Antibody substitutions against a Pseudomonas GntR family protein

The surface this antibody Fv covers is a patchwork of loops and helices, where charged side chains lie among prolines, leucines and aromatic rings. It belongs to a GntR family transcriptional regulator/aminotransferase from the Pseudomonas syringae group.

Target sequence: MQSVQQRLISQQVKTQRSLLARGWKFDIAPQGGIFIWVYHPDLPDLQPFMNKLEQHKILLMPGSAFSVSRDYQRYARINCTHFSETVEEHFSV

Starting design: VH: EVKLVESGEGLVKPGGSLKLSCAASGFTVKKSVMSWVRQTPEKRLDWVAYINSYINVIYYADTVKGRFTISRDNARNTLYLQMSSLKSEDTAMYYCTRRWYSGSGQLKYVWGTGTTVTVSS VL: DIVMTQSQKFMSTSVGDRVSVTCKASQNVNDVVAWYQQKSGQSPKVVIYSASTRLSGVPDRFTGSGSGTDFTLTISNVQSEDLAEYFCHQSFYYPYTFGGGTKLEIK

The predicted pose of the binder on its target:
């Protein structure tokens, strides 16, 4: 029987593959779990992107919620279990 | 095939106005990331304006802010640069450009062939 | 604004040689640097992006290196068709900025 862990790893890989195809990059985050940290090389600030997602009822955790440093404003945290085909299309930037 | 064709070249006096067009084919400007870039007679490349239509971001270089307006016409699949209050330092070859990611995640670029703007008394 | 400085305005070389074009950013731009090639009478085209990633169709003799503030485009086994001007470009911060260019001449 496939474990819950194996299904979560599969979903994480699928999420990463979709984001890579759209130019997103990953930061090194704590291993394990359902979350990944992402940024896009050409976007110095993700707030306009986060605002666009909110219009479609999609909310991500912004990196700025974890630090006052402006370096984190280009990062966001994605919950891979919520990353569906309809969500992934909004990550074209 | 992705293709960009600029038009609207002109000779104008300082203080004048000109509108450049960039006709796009092979993609829709409504779902794109595009820029205007210019090359001066001294061969310096200056980024002029940027539009990211996925996230509704427009950004201008400080040297043109308030004088130039980037816009798009989705029905005609065309990008525009409206230039006003033109100065001699705006004399350049103007290119429109697009970047995108292929299905394999490879980054792609296209530049048009350019259109010339000359600002001279 | 981030100033991208190419201190070498002109470089002369011979077919078969190795040349390096350098670019220095006034602030850290991570690896978000591209190298453009412009041949006479043509629009610029990208040959390297993300500091070291070659665009599809660019010969293996073109390599990019560096991160942070110091970047290098190296052309090994230079060919006559490499006669061009080369520009670095950062897109890490608005406004995006170009280097002043380095013109490569083949003897």
């Amino acid at each position: 029987m496939q474990s819950v862990q194996q299904r979560l790893i599969s979903q994480q890989v699928k999420t990463q593959r979709s984001l890579l195809a759209r130019g997103w990059k990953f930061d090194i985050a704590p291993q394990g779990g359902i979350f990944i940290w992402v940024y896009h090389p050409d976007l110095p600030d993700l707030q306009p992107f986060m605002n666009k997602l909110e219009q479609h009822k999609i909310l991500l955790m912004p990196g700025s919620a974890f630090s006052v440093s402006r370096d984190y404003q280009r990062y966001a945290r994605i919950n891979c279990t919520h990353f569906s085909e309809t969500v992934e299309e909004h990550f074209s930037v | 095939e992705v293709k960009l064709v600029e038009s609207g070249e002109g000779l104008v006096k300082p203080g004048g106005s000109l509108k450049l067009s960039c006709a796009a084919s092979g993609f829709t400007v409504k779902k794109s990331v595009m820029s205007w870039v210019r090359q001066t007679p001294e061969k310096r490349l200056d980024w002029v304006a940027y539009i990211n239509s996925y996230i509704n971001v427009i950004y201008y270089a400080d040297t043109v802010k308030g004088r130039f307006t980037i816009s798009r016409d989705n029905a005609r699949n065309t990008l525009y640069l409206q230039m006003s209050s033109l100065k001699s330092e705006d004399t350049a070859m103007y290119y429109c450009t697009r970047r995108w990611y292929s299905g394999s995640g490879q980054l792609k670029y296209v530049w048009g062939t350019g259109t010339t703007v000359t600002v001279s008394s | 604004d981030i100033v991208m400085t190419q201190s070498q305005k002109f470089m002369s070389t011979s077919v078969g040689d190795r040349v390096s074009v350098t670019c220095k950013a006034s602030q850290n731009v991570n690896d978000v640097v591209a190298w453009y090639q412009q041949k006479s009478g043509q629009s610029p085209k990208v040959v390297i992006y993300s500091a070291s990633t070659r665009l599809s169709g660019v010969p293996d003799r073109f390599t990019g290196s560096g991160s942070g503030t110091d970047f290098t485009l190296t052309i090994s086994n230079v060919q006559s068709e490499d006669l061009a001007e080369y520009f670095c470009h950062q897109s890490f911060y608005y406004p995006y900025t170009f280097g002043g260019g380095t013109k490569l001449e083949i003897k």

All structures and outcomes here come from computation, and none from measurement. Binder residues are marked VH or VL and numbered sequentially along each chain; unmarked residues are the target's. Each trial is compared with the baseline, the best design so far.

Trial 1. After VH Y101->I, in CDR-H3, is the binder predicted to attach better? Result: No, it attaches far less well in the model. The tyrosine lies against R22, G23 and H40, whereas the isoleucine variant cannot be placed reliably on the target. A branched aliphatic side chain may be a poor substitute for the long, flat ring.

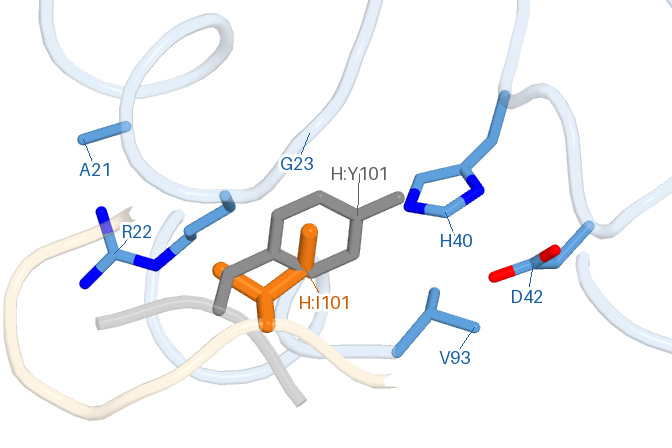
VH Y101->I near R22, G23 and H40, with the old side chain gray, the new one orange and target residues blue. Only one of the repeated predictions is pictured each time, with dashes for its possible hydrogen bonds; the text goes by what most predictions agree on, which may be fewer bonds.

Trial 2. How would predicted affinity compare if the binder differed only by VH Y101->F? Result: Much lower than the baseline's. Phenylalanine keeps the ring that meets R22, G23 and H40, yet the binding position again becomes uncertain. Only the hydroxyl is missing, which suggests that this polar tip matters.

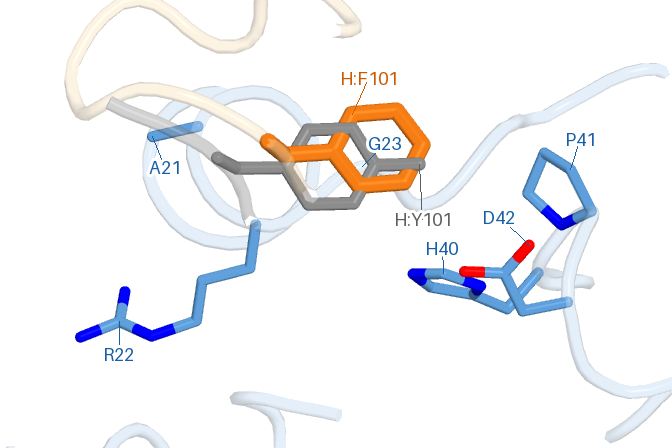
VH Y101->F beside R22, G23 and H40.

Trial 3. Does VL V32->Y, in CDR-L1, enhance modelled binding? Result: No, it reduces it sharply. Valine makes a compact nonpolar contact with P41, and with tyrosine no dependable complex emerges. There is probably too little room for a ring beside the proline.

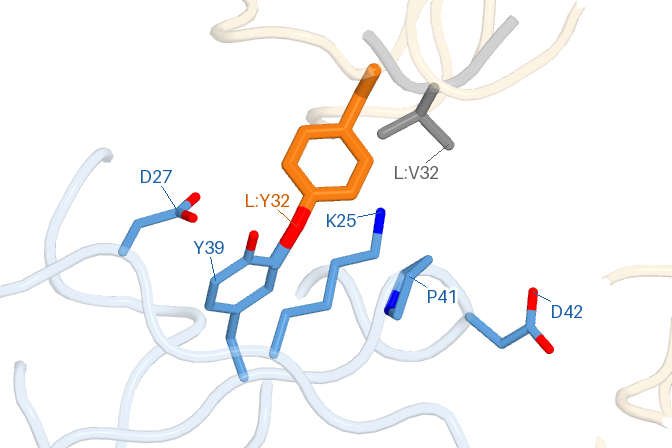
VL V32->Y with P41, Y39 and D42.

Trial 4. Would VL F92->I, in CDR-L3, be a gain or a loss? Result: A predicted loss. Phenylalanine rests against R74 and hydrogen-bonds to it through the binder's backbone; the isoleucine variant's placement is doubtful. Aromatic faces pair well with arginine, so greasiness alone may not be enough.

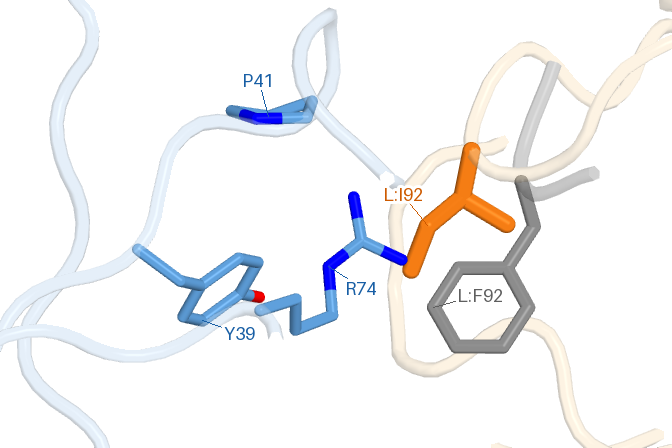
VL F92->I near Y39, P41 and R74.

Trial 5. If VH S102->E went into CDR-H3, would the complex be more or less stable? Result: More stable, by the computation. Serine only grazes A21, and glutamate makes no lasting contact with the target, so the contacts do not explain the improvement. The substitution joins the baseline.

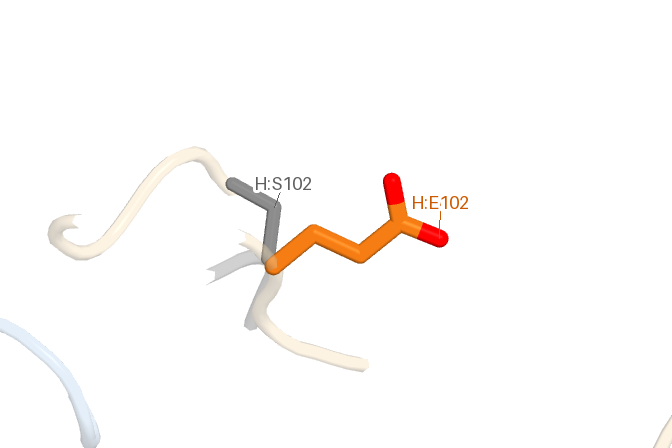
VH S102->E, with no target residue near enough to draw.

Trial 6. What is the net effect of VH R99->A, in CDR-H3? Result: A large net loss in predicted binding. Arginine forms a salt bridge with D42 and a hydrogen bond to the backbone of V93. Alanine can supply neither, which probably explains why the variant finds no convincing position.

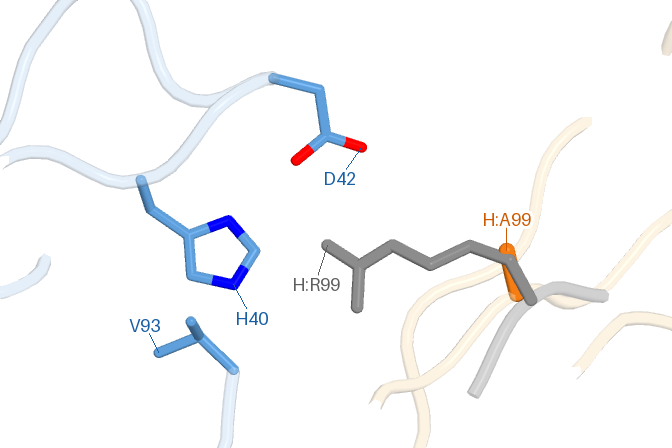
VH R99->A laid onto the earlier design's pose, with H40, D42 and V93.

Trial 7. Is the binder expected to attach better after VH I55->L, in CDR-H2? Result: No, the predicted attachment is much weaker. Leucine keeps isoleucine's contacts with L43 and F49 and also reaches K52 and V93. Meanwhile, VH Y54 settles against K52 and leaves S92. Moving the side chain's branch point may disturb the local fit, though the contacts hardly account for so large a drop.

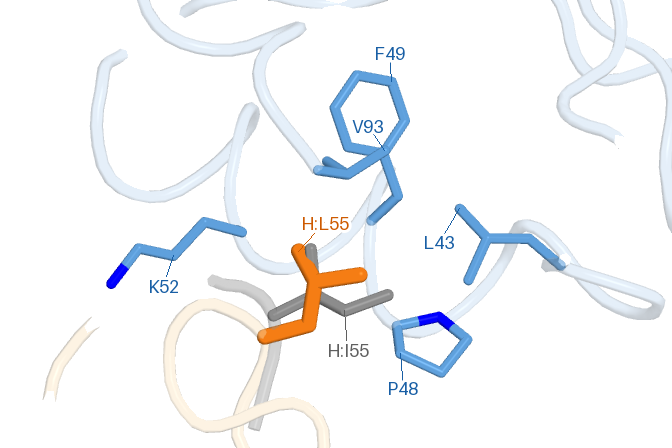
VH I55->L among L43, F49, K52 and V93.

Trial 8. Imagine the baseline with only VH R99->Y changed: how would its affinity compare? Result: Far lower predicted affinity. Arginine's links to D42 and V93 give way to a complex too uncertain to interpret. Since both a small and a bulky neutral replacement lose, the position likely needs arginine's charge and reach.

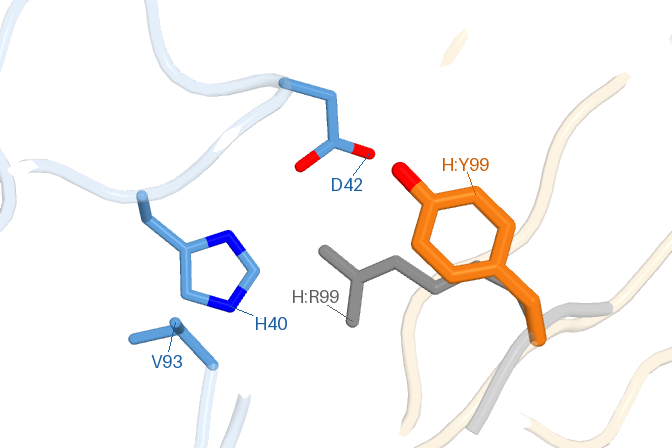
VH R99->Y superposed on the earlier design's pose, with H40, D42 and V93.

Trial 9. Does VH Y54->S, in CDR-H2, enhance binding? Result: No, it greatly reduces computed binding. Tyrosine covers S92 and V93 while its backbone hydrogen-bonds to K52. With serine, the model cannot settle on a binding arrangement. The backbone could in principle still make its bond, so the missing ring is the likelier cause.

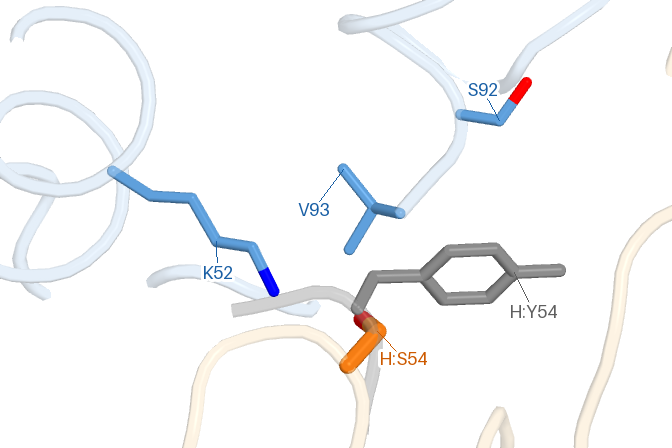
VH Y54->S near K52, S92 and V93.

Trial 10. Is VL S91->T, in CDR-L3, a gain or a loss? Result: A predicted gain. In the baseline, serine only brushes P41 and D42. Threonine hydrogen-bonds to the backbone of P41 and nestles against D42. Elsewhere, VH Y50 now touches and hydrogen-bonds to D42, and VL N30 hydrogen-bonds to Y39. The added methyl may fill space and orient the hydroxyl. This substitution is carried forward with VH S102->E.

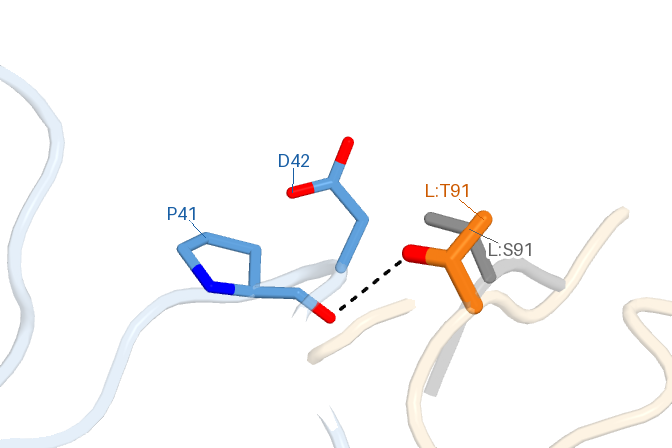
VL S91->T beside P41 and D42.

Trial 11. With VL N30->W in CDR-L1, would the complex be more or less stable? Result: Much less stable in the prediction. Asparagine hydrogen-bonds to Y39, while the tryptophan variant has no trustworthy position on the target. Its large double ring may crowd a spot suited to a small polar group.

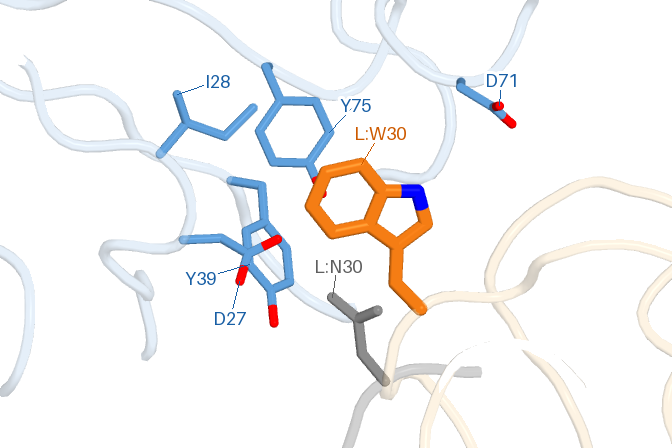
VL N30->W near D27, Y39 and Y75.

Trial 12. What net effect does VH Y101->G have? Result: A net loss in modelled binding. The contacts with R22, G23 and H40 disappear, glycine holds nothing consistently, and the binder sits differently on the target. The drop is milder than with isoleucine or phenylalanine, perhaps because of that shift, but none of these replacements matches tyrosine.

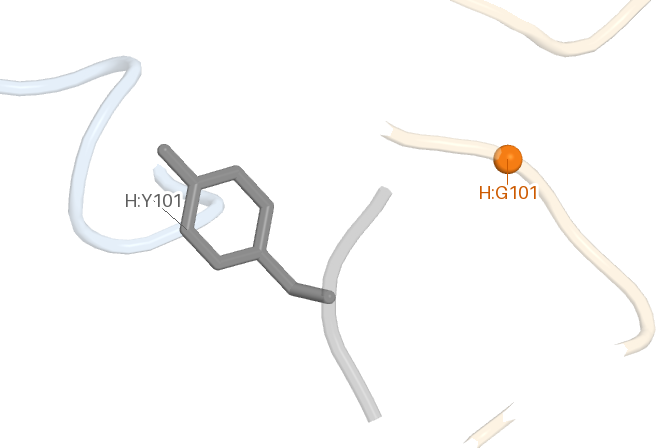
VH Y101->G with the old binder laid onto the new pose and no target residue in drawing range.

Trial 13. After VL Y94->L, in CDR-L3, does the binder attach better? Result: Yes, it is predicted to attach better. Both tyrosine and leucine lie against P44, so the contacts alone do not reveal why. A smaller, wholly nonpolar side chain may fit the proline more comfortably. The baseline takes on this substitution too.

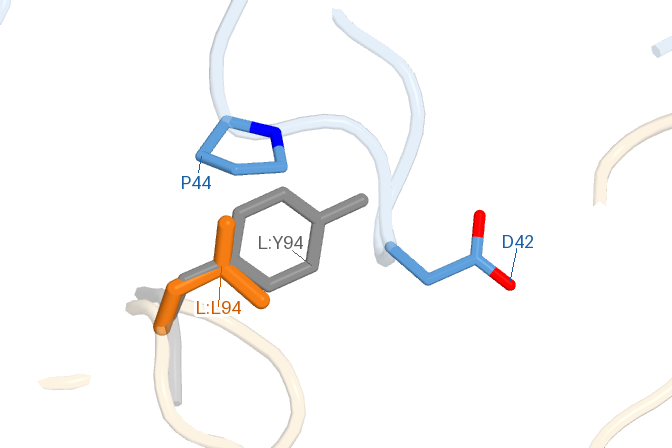
VL Y94->L with D42 and P44.

Trial 14. How would affinity compare in a version carrying VL N30->Y? Result: Much lower computed affinity. In this baseline, asparagine only skims D27, Y39 and Y75, yet tyrosine leaves the complex poorly defined. Together with the tryptophan result, this points more to unwelcome bulk than to the loss of a particular bond.

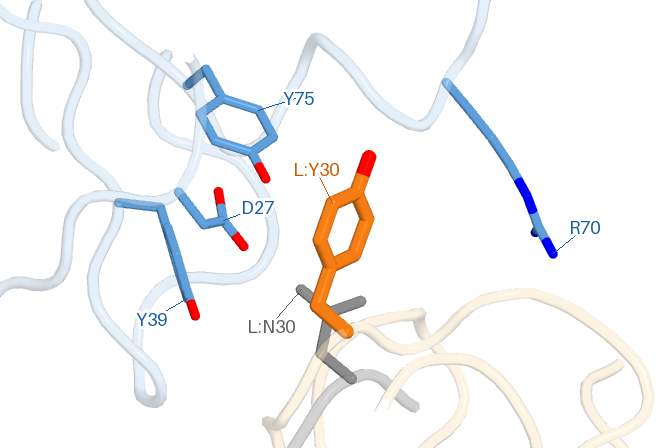
VL N30->Y near D27, Y39 and Y75.

Trial 15. Does VL D31->A, in CDR-L1, enhance binding? Result: No, predicted binding falls steeply. Aspartate forms a salt bridge with K25, while alanine keeps no regular contact. VH R99 also loses its bond to the V93 backbone, and VH Y50 leaves L43 and shifts its hydrogen bond to the backbone of D42. New contacts from VH V33 to D42 and VH I55 to K52 do not compensate. The charge pair apparently helps steady the wider interface.

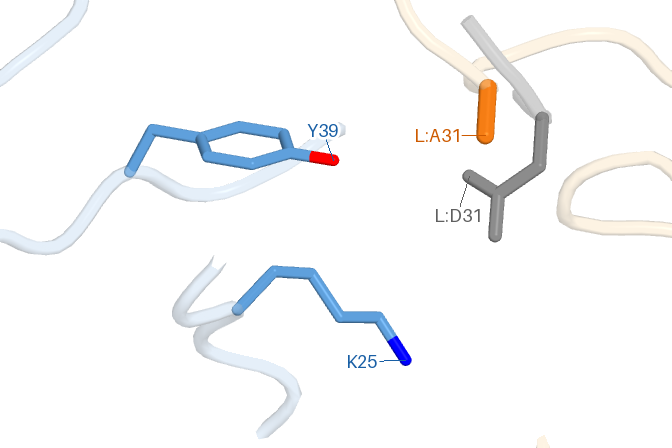
VL D31->A beside K25 and Y39.

The best design overall is VH S102->E + VL S91->T + VL Y94->L. It is predicted to bind far better than the start, and its interface is modelled with confidence.

Final design: VH: EVKLVESGEGLVKPGGSLKLSCAASGFTVKKSVMSWVRQTPEKRLDWVAYINSYINVIYYADTVKGRFTISRDNARNTLYLQMSSLKSEDTAMYYCTRRWYEGSGQLKYVWGTGTTVTVSS VL: DIVMTQSQKFMSTSVGDRVSVTCKASQNVNDVVAWYQQKSGQSPKVVIYSASTRLSGVPDRFTGSGSGTDFTLTISNVQSEDLAEYFCHQTFYLPYTFGGGTKLEIK

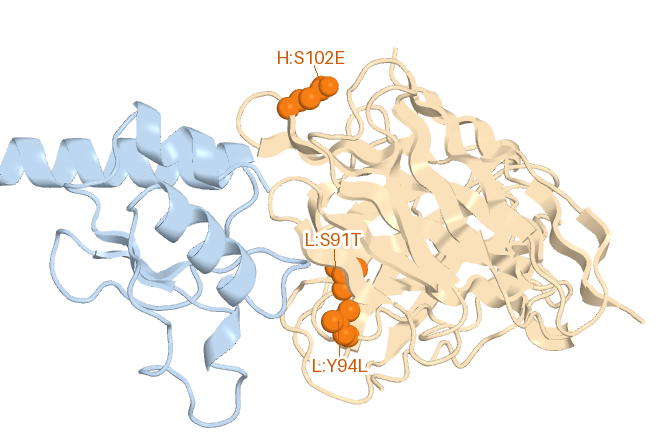
The whole final complex, with the target pale blue, the binder pale orange and side chains that differ from the start as orange spheres.

What does this target want from a binder? The predictions favor a close fit around the loop from H40 to P44. D42 is central, forming a salt bridge with VH R99 and hydrogen bonds with VH Y50 and VL Y96, with VL T91 alongside. K25 calls for the negative charge of VL D31, and the prolines suit modest aliphatic side chains: VL V32 at P41 and VL L94 at P44.

Around this core, the predictions favor tyrosine, hydroxyl included, at VH 101, where it hydrogen-bonds to H40 in the final model. They also favor aromatic rings at VH 54 over S92 and V93 and at VL 92 against R74, isoleucine at VH 55 against L43 and F49, and, for unclear reasons, glutamate at VH 102. They argue against breaking either salt bridge, putting large rings at VL 30 or VL 32, or assuming that a close chemical relative is a safe replacement.